# Side-chain changes in a minibinder against the nitrite reductase (NADH) small subunit

The starting design is an 83-residue minibinder that lays two helices and a short strand against its target, the small subunit of nitrite reductase (NADH). All structures and effects on binding described here are computed, not measured.

Target sequence: MTLTATHPASAPHAVTGTATASEQAAWHPVCPLDRLEPLWAEAALVAGEQLAVVRLPSDEVLAVSHWDPYANAPVMARGIVGSRQGRPTLASPLHKQVYDLATGQCLTDPALRLATFPVRVRDRIVEVRAA

Starting design: QSIMEILIDQLKEVLKKQLGVTDAELEAVRQGSANLEEEFFLLLGMFEVLKLKKAEAQGKKPFLVIDKRLKQLRKAFLEVLAQ

Modelled complex:
């Protein structure tokens, strides 16, 4: 598989804030919580989905697609974690686009949205819900 | 050769040595990049995708990409950008 803007193996999906609509989706253990540095996004593969996973200082963990829909490139885990009006954000490393991590909504371009994936922490293990 | 170019070259060597990326593939990324910053982050993305695909082929599920060397390169690059 080539890693180009024109040939994504798992093309970005247009699902608004939901990674899958399947009731067959399951919780997948990803890593112990202490493997994640707060405010530092990491790339993960979960059930065929490439994700950016972010641990917040509160120990809440959020997950969004690794695929930047503006750049059409898998770079979101290398973005800059920030905050706007108390909302955690992830800014694309390639462009100015800033995404709300909880909702996936682009704050700088209302036409853009990152897919989000439910996350929970159970017994200090980060789990992500995906197909 | 600038500090950004040095860091890009180091990342290219990691991609070639660890993941077998060819010079032609690396040149395609450079040619498709508007600047050194874009090139660097596209190469990091290539590393992550290839690591994830390798882990998937090896039956590792789920898999988290954490690489100390790449994290250090990214931090160094961000420091240069902040100057």
């Amino acid at each position: 598989m080539t890693l180009t803007a024109t040939h994504p193996a798992s093309a970005p999906h247009a699902v608004t804030g939901t990674a899958t609509a399947s009731e067959q989706a399951a919780w997948h253990p990803v890593c112990p919580l202490d493997r994640l540095e707060p405010l530092w996004a990491e790339a993960a593969l979960v059930a065929g989905e490439q994700l950016a996973v972010v641990r917040l200082p509160s120990d809440e963990v959020l997950a969004v697609s690794h695929w930047d829909p503006y750049a059409n490139a898998p770079v979101m885990a290398r973005g800059i974690v920030g905050s706007r009006q108390g909302r955690p954000t992830l800014a694309s490393p390639l462009h100015k686009q800033v995404y709300d991590l909880a909702t996936g909504q682009c704050l700088t371009d209302p036409a853009l949205r990152l897919a989000t994936f439910p996350v929970r922490v159970r017994d200090r293990i980060v789990e992500v819900r995906a197909a | 050769q600038s500090i950004m170019e040095i860091l890009i070259d180091q990342l290219k060597e990691v991609l070639k040595k660890q993941l077998g990326v060819t010079d032609a593939e690396l040149e395609a990324v450079r040619q498709g990049s508007a600047n050194l910053e874009e090139e660097f982050f596209l190469l990091l993305g290539m590393f992550e995708v290839l690591k994830l695909k390798k882990a998937e082929a090896q039956g590792k599920k789920p898999f988290l990409v954490i690489d100390k060397r790449l994290k250090q390169l990214r931090k160094a690059f961000l420091e240069v950008l902040a100057q």

On the binder's third helix, F41 and L42 rest against target P93 and L94, while binder E48 forms a salt bridge with target R78 and a hydrogen bond with target H66. The binder's strand runs alongside a target strand, with backbone hydrogen bonds joining binder F63 to target L45 and binder V65 to target A43. The binder's fourth helix brings K71, R74 and K75 against target W40.

1. The mutation is K to I at position 53, in the binder's third helix, where the lysine has no lasting contact with the target. The mutant ranks about level with the starting design, which is retained. Isoleucine makes no steady contact either, so its hydrophobic surface presumably goes unused.

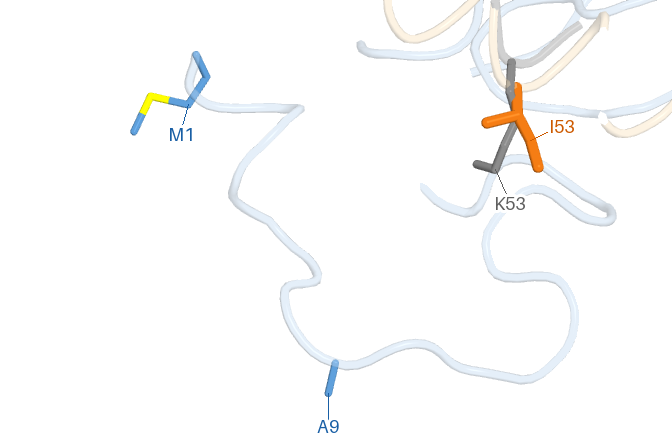
K to I at position 53, with the old side chain in gray, the new one in orange, and target M1 and A9 in blue. In every panel, a dashed line is a polar contact in that particular model; only those that persist from model to model count as bonds in the text.

2. Binder M46, in the same helix, also lacks a steady partner on the target. Changing M to I at position 46 leaves predicted binding much the same, and methionine stays. The shorter, branched side chain finds no partner either.

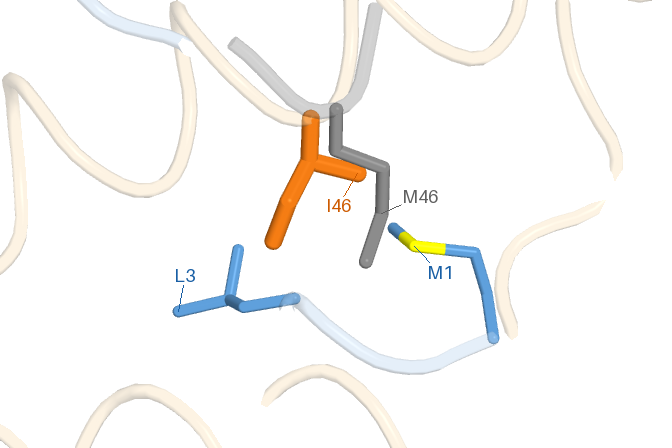
M to I at position 46, with target M1 and L3.

3. The same unengaged methionine is replaced again, M to L at position 46. The ranking hardly moves, and the mutation is dropped. Leucine also forms no lasting contact, suggesting that the interface is indifferent to the shape of these similar side chains.

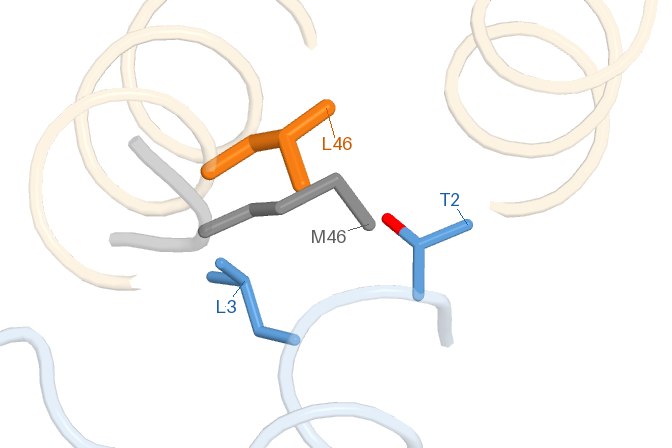
M to L at position 46, with target T2 and L3.

4. In the binder's strand, P to T at position 62 replaces a proline lying against target P29, V30 and V46. The modelled interaction gets far stronger, and this mutant becomes the best design so far. Threonine touches target H28, V30 and V46 and hydrogen-bonds to the backbone of target P29. Nearby, binder K61 gains a backbone hydrogen bond with target A47, and binder L64 reaches target L36. Proline has no backbone NH and fits strands poorly, whereas threonine favors them and can donate hydrogen bonds, so the gain probably reflects better pairing along this segment.

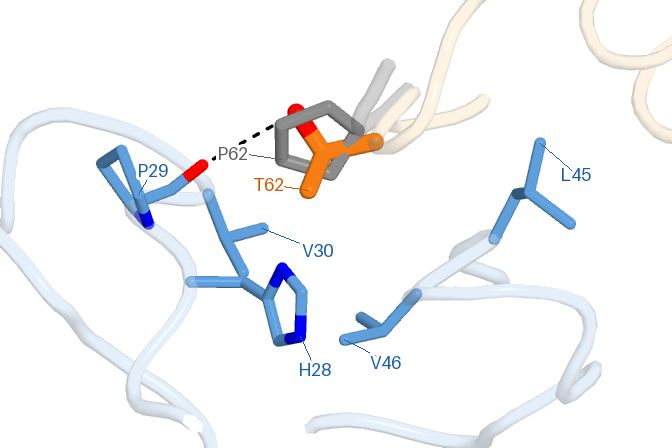
P to T at position 62, with target H28, P29, V30, L45 and V46.

5. In the fourth helix, R to H at position 74 replaces an arginine that touches target W40 and R78, its positive charge close to that of R78. The mutation is predicted to boost binding and is carried forward with T62. Histidine keeps both contacts and hydrogen-bonds to target R78, although binder K71 loses its salt bridge with target E42. A mostly neutral ring likely helps by replacing charge repulsion with a favorable polar contact.

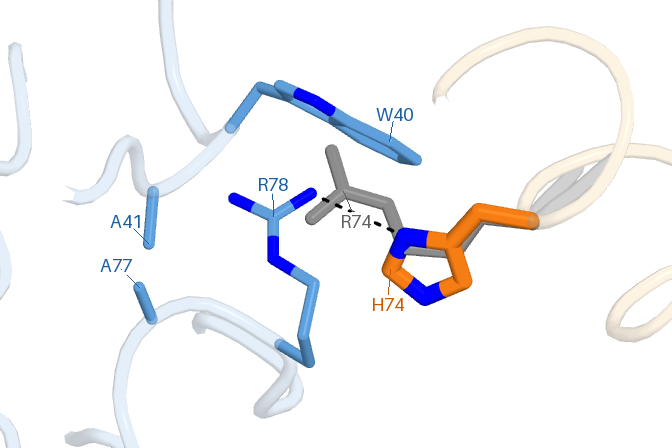
R to H at position 74, with target W40, A41, A77 and R78.

6. The mutation F to Y at position 63 alters a strand residue bonded through its backbone to target L45. The mutant ranks alongside the best design so far and is not kept. The bond persists, while binder T62 gains contact with target P29 and binder E38 loses contact with target L94. The added hydroxyl seems to contribute little.

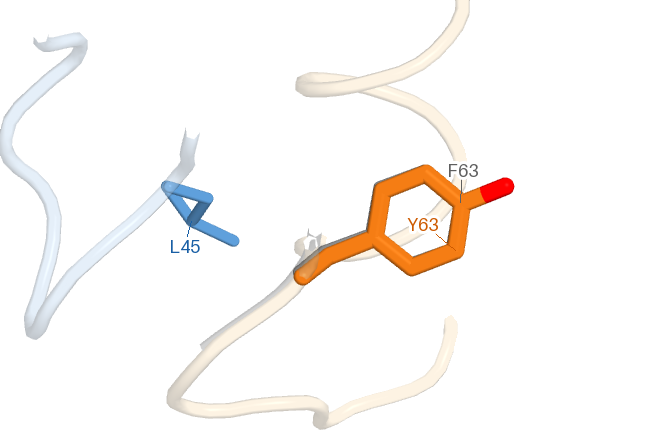
F to Y at position 63, with target L45.

7. Just past the strand, binder V65 meets target A43 through both packing and a backbone hydrogen bond. With V to F at position 65, the modelled interaction is about as strong as before, so valine remains. Phenylalanine keeps the bond but loses the packing, and binder K71 regains its salt bridge with target E42. The backbone may matter more here than the side chain.

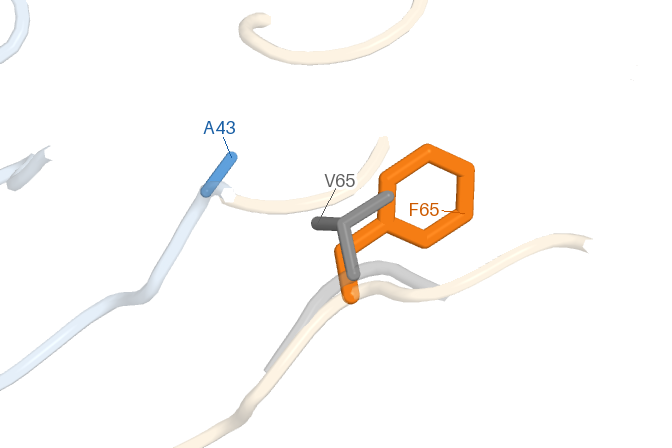
V to F at position 65, with target A43.

8. In the third helix, E to T at position 38 shortens a residue that leans on target L94. Predicted binding is essentially unchanged, and glutamate is retained. Threonine only grazes L94, while the bridge from binder K71 to target E42 returns. The lost packing is probably minor or offset.

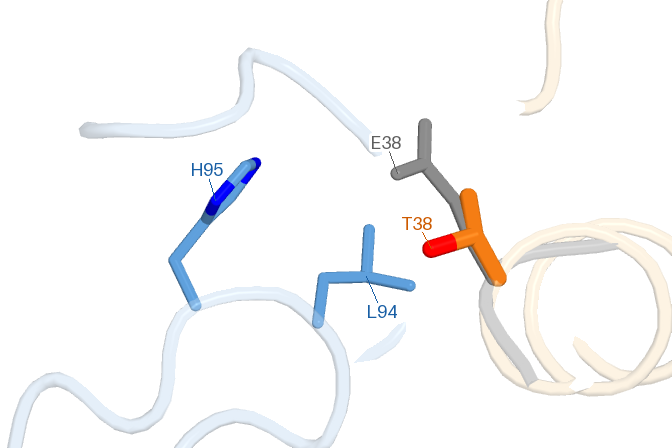
E to T at position 38, with target L94 and H95.

9. Binder G45, also in the third helix, only brushes target P74 and V75. Changing G to W at position 45 is predicted to diminish binding, so glycine stays. Tryptophan hydrogen-bonds to the backbone of target P74 and presses against target V75. Despite some gains elsewhere, binder E38 and L42 lose target L94, and binder V49 loses target P74. The bulky ring appears to unseat a helix that glycine allows to lie close.

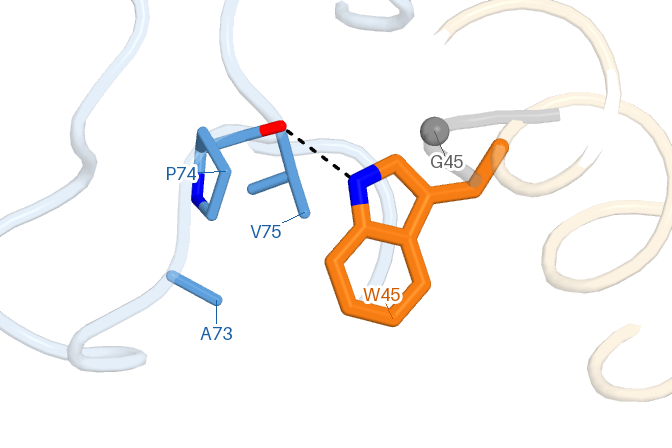
G to W at position 45, with target A73, P74 and V75.

10. Further along that helix, L to K at position 52 replaces a leucine nestled against target A43, A44, L45 and Q50. The mutant ranks far worse and is discarded. Lysine retains only L45 and Q50 of those partners, and the hydrogen bonds from binder T62 to target P29 and binder H74 to target R78 disappear. Placing a charge on this largely nonpolar patch is likely costly, and new packing elsewhere does not compensate.

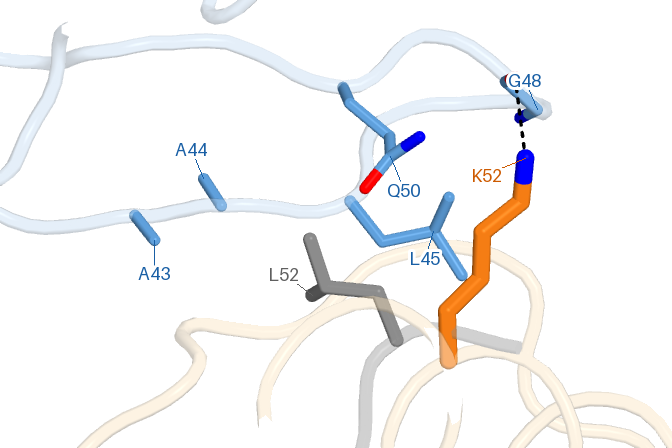
L to K at position 52, with target A43, A44, L45, G48 and Q50.

11. In the loop before the strand, K to R at position 60 changes a residue that scarcely reaches target L45. The modelled interaction holds steady, and lysine is kept. Arginine has the same charge and the same marginal contact, so the target probably sees little difference.

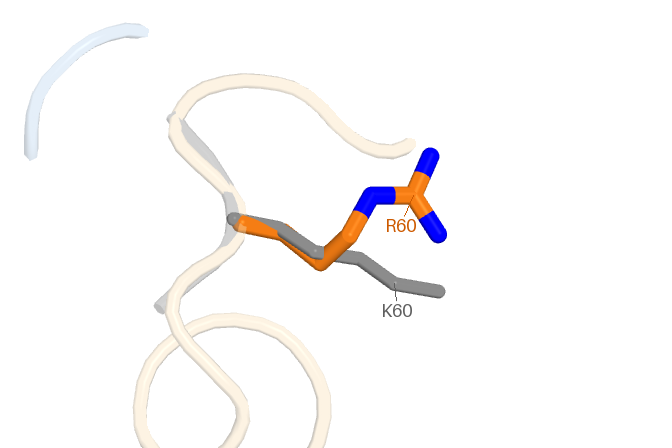
K to R at position 60, with no target residue near enough to show.

12. The mutation F to M at position 63 removes the ring from the residue whose backbone pairs with target L45. This mutant ranks about the same and is set aside. The backbone bond survives, which may explain the tolerance, although binder L52 loses target A43 and binder T62 loses target V30 and V46.

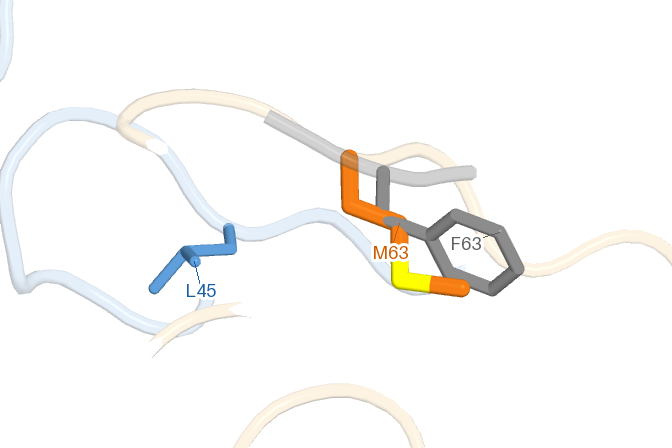
F to M at position 63, with target L45.

13. Binder E37, in the third helix, forms a salt bridge with target K96. Changing E to W at position 37 has no clear effect on predicted binding, and glutamate stays. Tryptophan gives up the bridge, lies against target P93 and L94, and hydrogen-bonds to the P93 backbone, while binder K71 again pairs with target E42. The gains and the loss may roughly cancel.

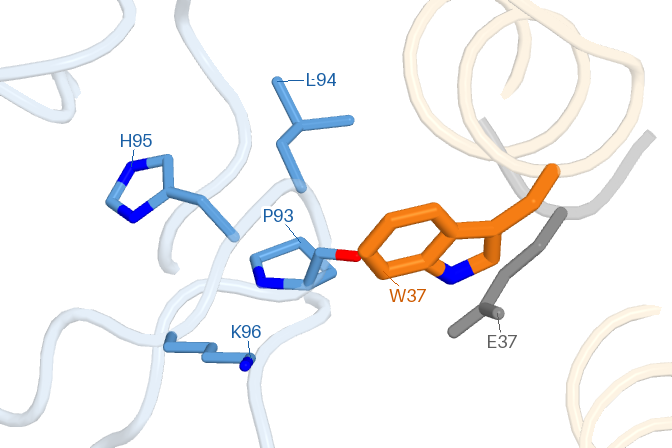
E to W at position 37, with target P93, L94, H95 and K96.

14. With F to W at position 63, a larger ring occupies the strand position bonded to target L45. The ranking is much the same, and phenylalanine remains. Tryptophan preserves the backbone bond, as tyrosine and methionine do, suggesting that this position works mainly through its main chain.

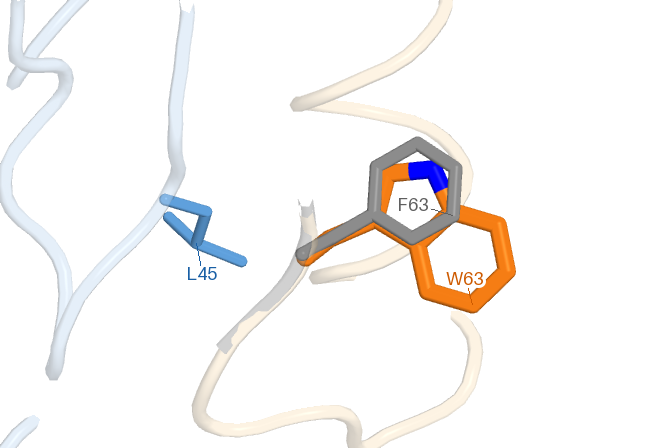
F to W at position 63, with target L45 and the old binder overlaid on the new pose.

15. In the loop after the strand, I to V at position 66 trims a side chain that contacts target R35 and E42. The modelled interaction is neither clearly stronger nor weaker, so isoleucine is retained. Valine only skims both residues, but binder L64 now touches target E42, perhaps making up the difference.

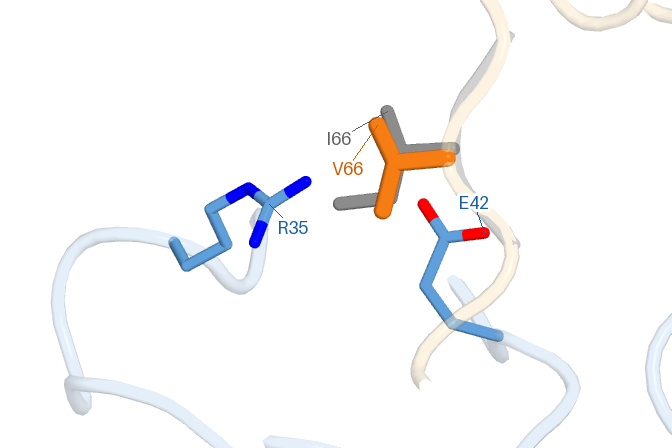
I to V at position 66, with target R35 and E42.

16. The mutation K to A at position 60 strips the charge from the loop residue that brushes target L45. Predicted binding changes little, and the mutation is not adopted. Alanine is similarly peripheral, and binder L52 loses contact with target A43. Together with the arginine mutant, this suggests that neither length nor positive charge matters much here.

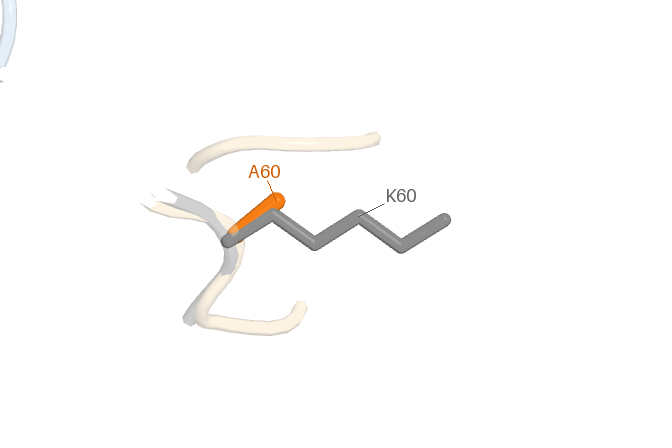
K to A at position 60, with no target residue close enough to appear.

17. In the fourth helix, K to F at position 75 removes a lysine that forms a salt bridge with target E37 and rests on target W40. The mutant ranks about level with the best design so far, which stands. Phenylalanine makes no lasting contact, and binder L78 also loses target W40. The contacts do not explain why these losses cost so little.

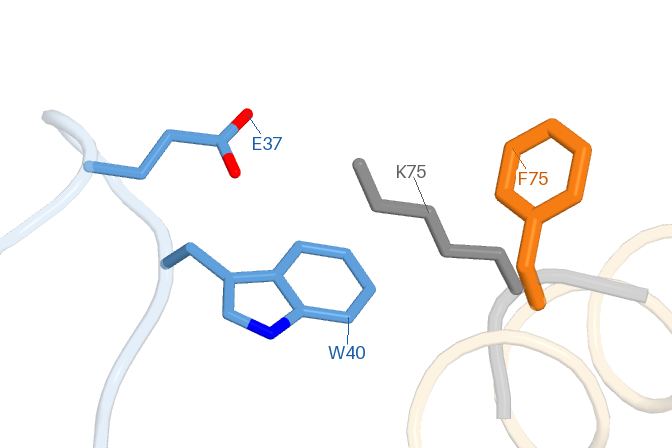
K to F at position 75, with target E37 and W40.

18. The mutation L to M at position 52 replaces the leucine that sits against target A43, A44, L45 and Q50. The modelled interaction gets stronger, and methionine joins T62 and H74 in the best design so far. It keeps those partners except A43. Binder F63 gains packing with target L45 and binder L78 with target I80, while binder I66 loses target R35. Methionine is flexible like lysine but uncharged, so it may suit the nonpolar patch while letting the surrounding interface settle.

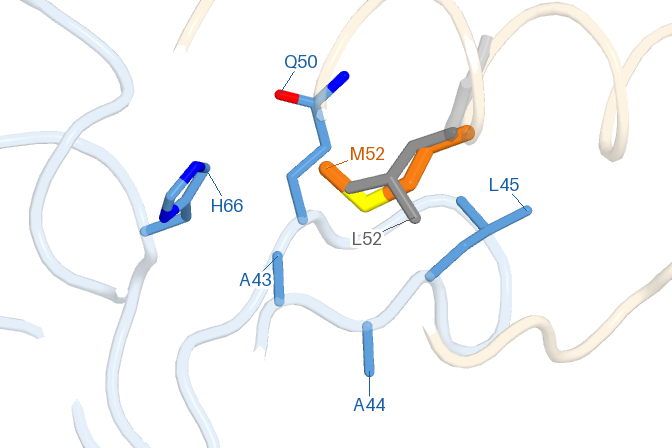
L to M at position 52, with target A43, A44, L45, Q50 and H66.

19. Binder K61, just before the strand, shares a backbone hydrogen bond with target A47. Changing K to G at position 61 leaves the ranking about where it is, and lysine stays. Glycine keeps the bond, though binder T62 loses contact with target V30. The lysine side chain appears dispensable.

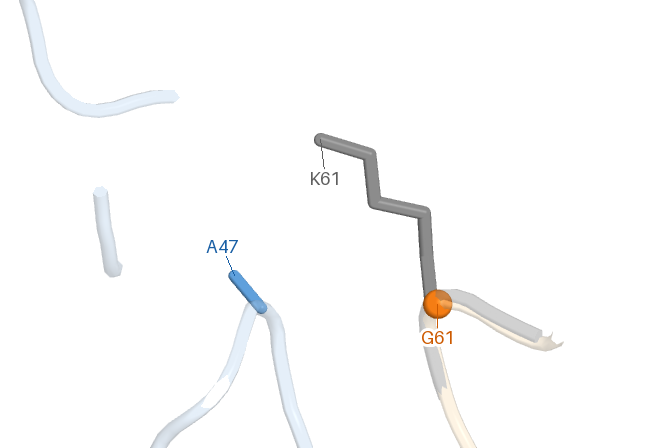
K to G at position 61, with target A47.

The best design overall is mutant 18, which combines P to T at position 62, R to H at position 74 and L to M at position 52. It ranks far better than the starting design, and its interface is predicted with confidence.

Final design: QSIMEILIDQLKEVLKKQLGVTDAELEAVRQGSANLEEEFFLLLGMFEVLKMKKAEAQGKKTFLVIDKRLKQLHKAFLEVLAQ

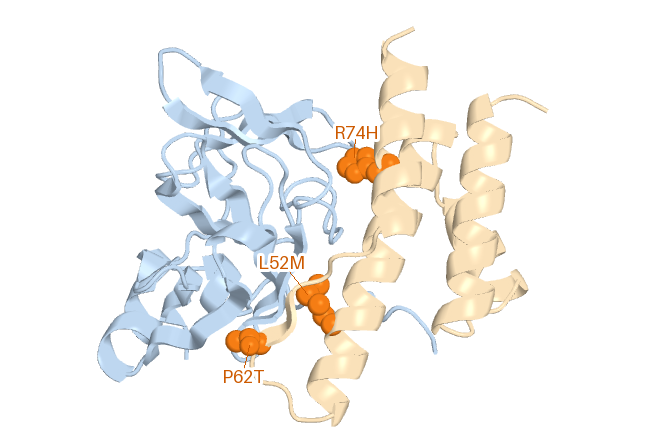
The whole final complex, with the target in pale blue, the binder in pale orange, and side chains that differ from the start as orange spheres.

Against this target, the predictions favor a binder whose positions 61, 63 and 65 pair through the backbone with target A47, L45 and A43. Those positions tolerate the replacements tried, whereas position 62 strongly favors threonine, a strand former that can hydrogen-bond, over proline. Binder position 52 calls for a nonpolar side chain against target A44 and L45, with methionine ranking above leucine. At binder position 74, beside target W40 and R78, a mostly neutral, hydrogen-bonding histidine is preferred.

The modelled interface also rests on binder E48 pairing with target R78 and H66, binder F41 and L42 covering target P93 and L94, and binder K71 meeting target E37 and W40, although no mutant tests these positions directly. The predictions argue against lysine at position 52, a positive charge at position 74, and a bulky ring in place of glycine at position 45.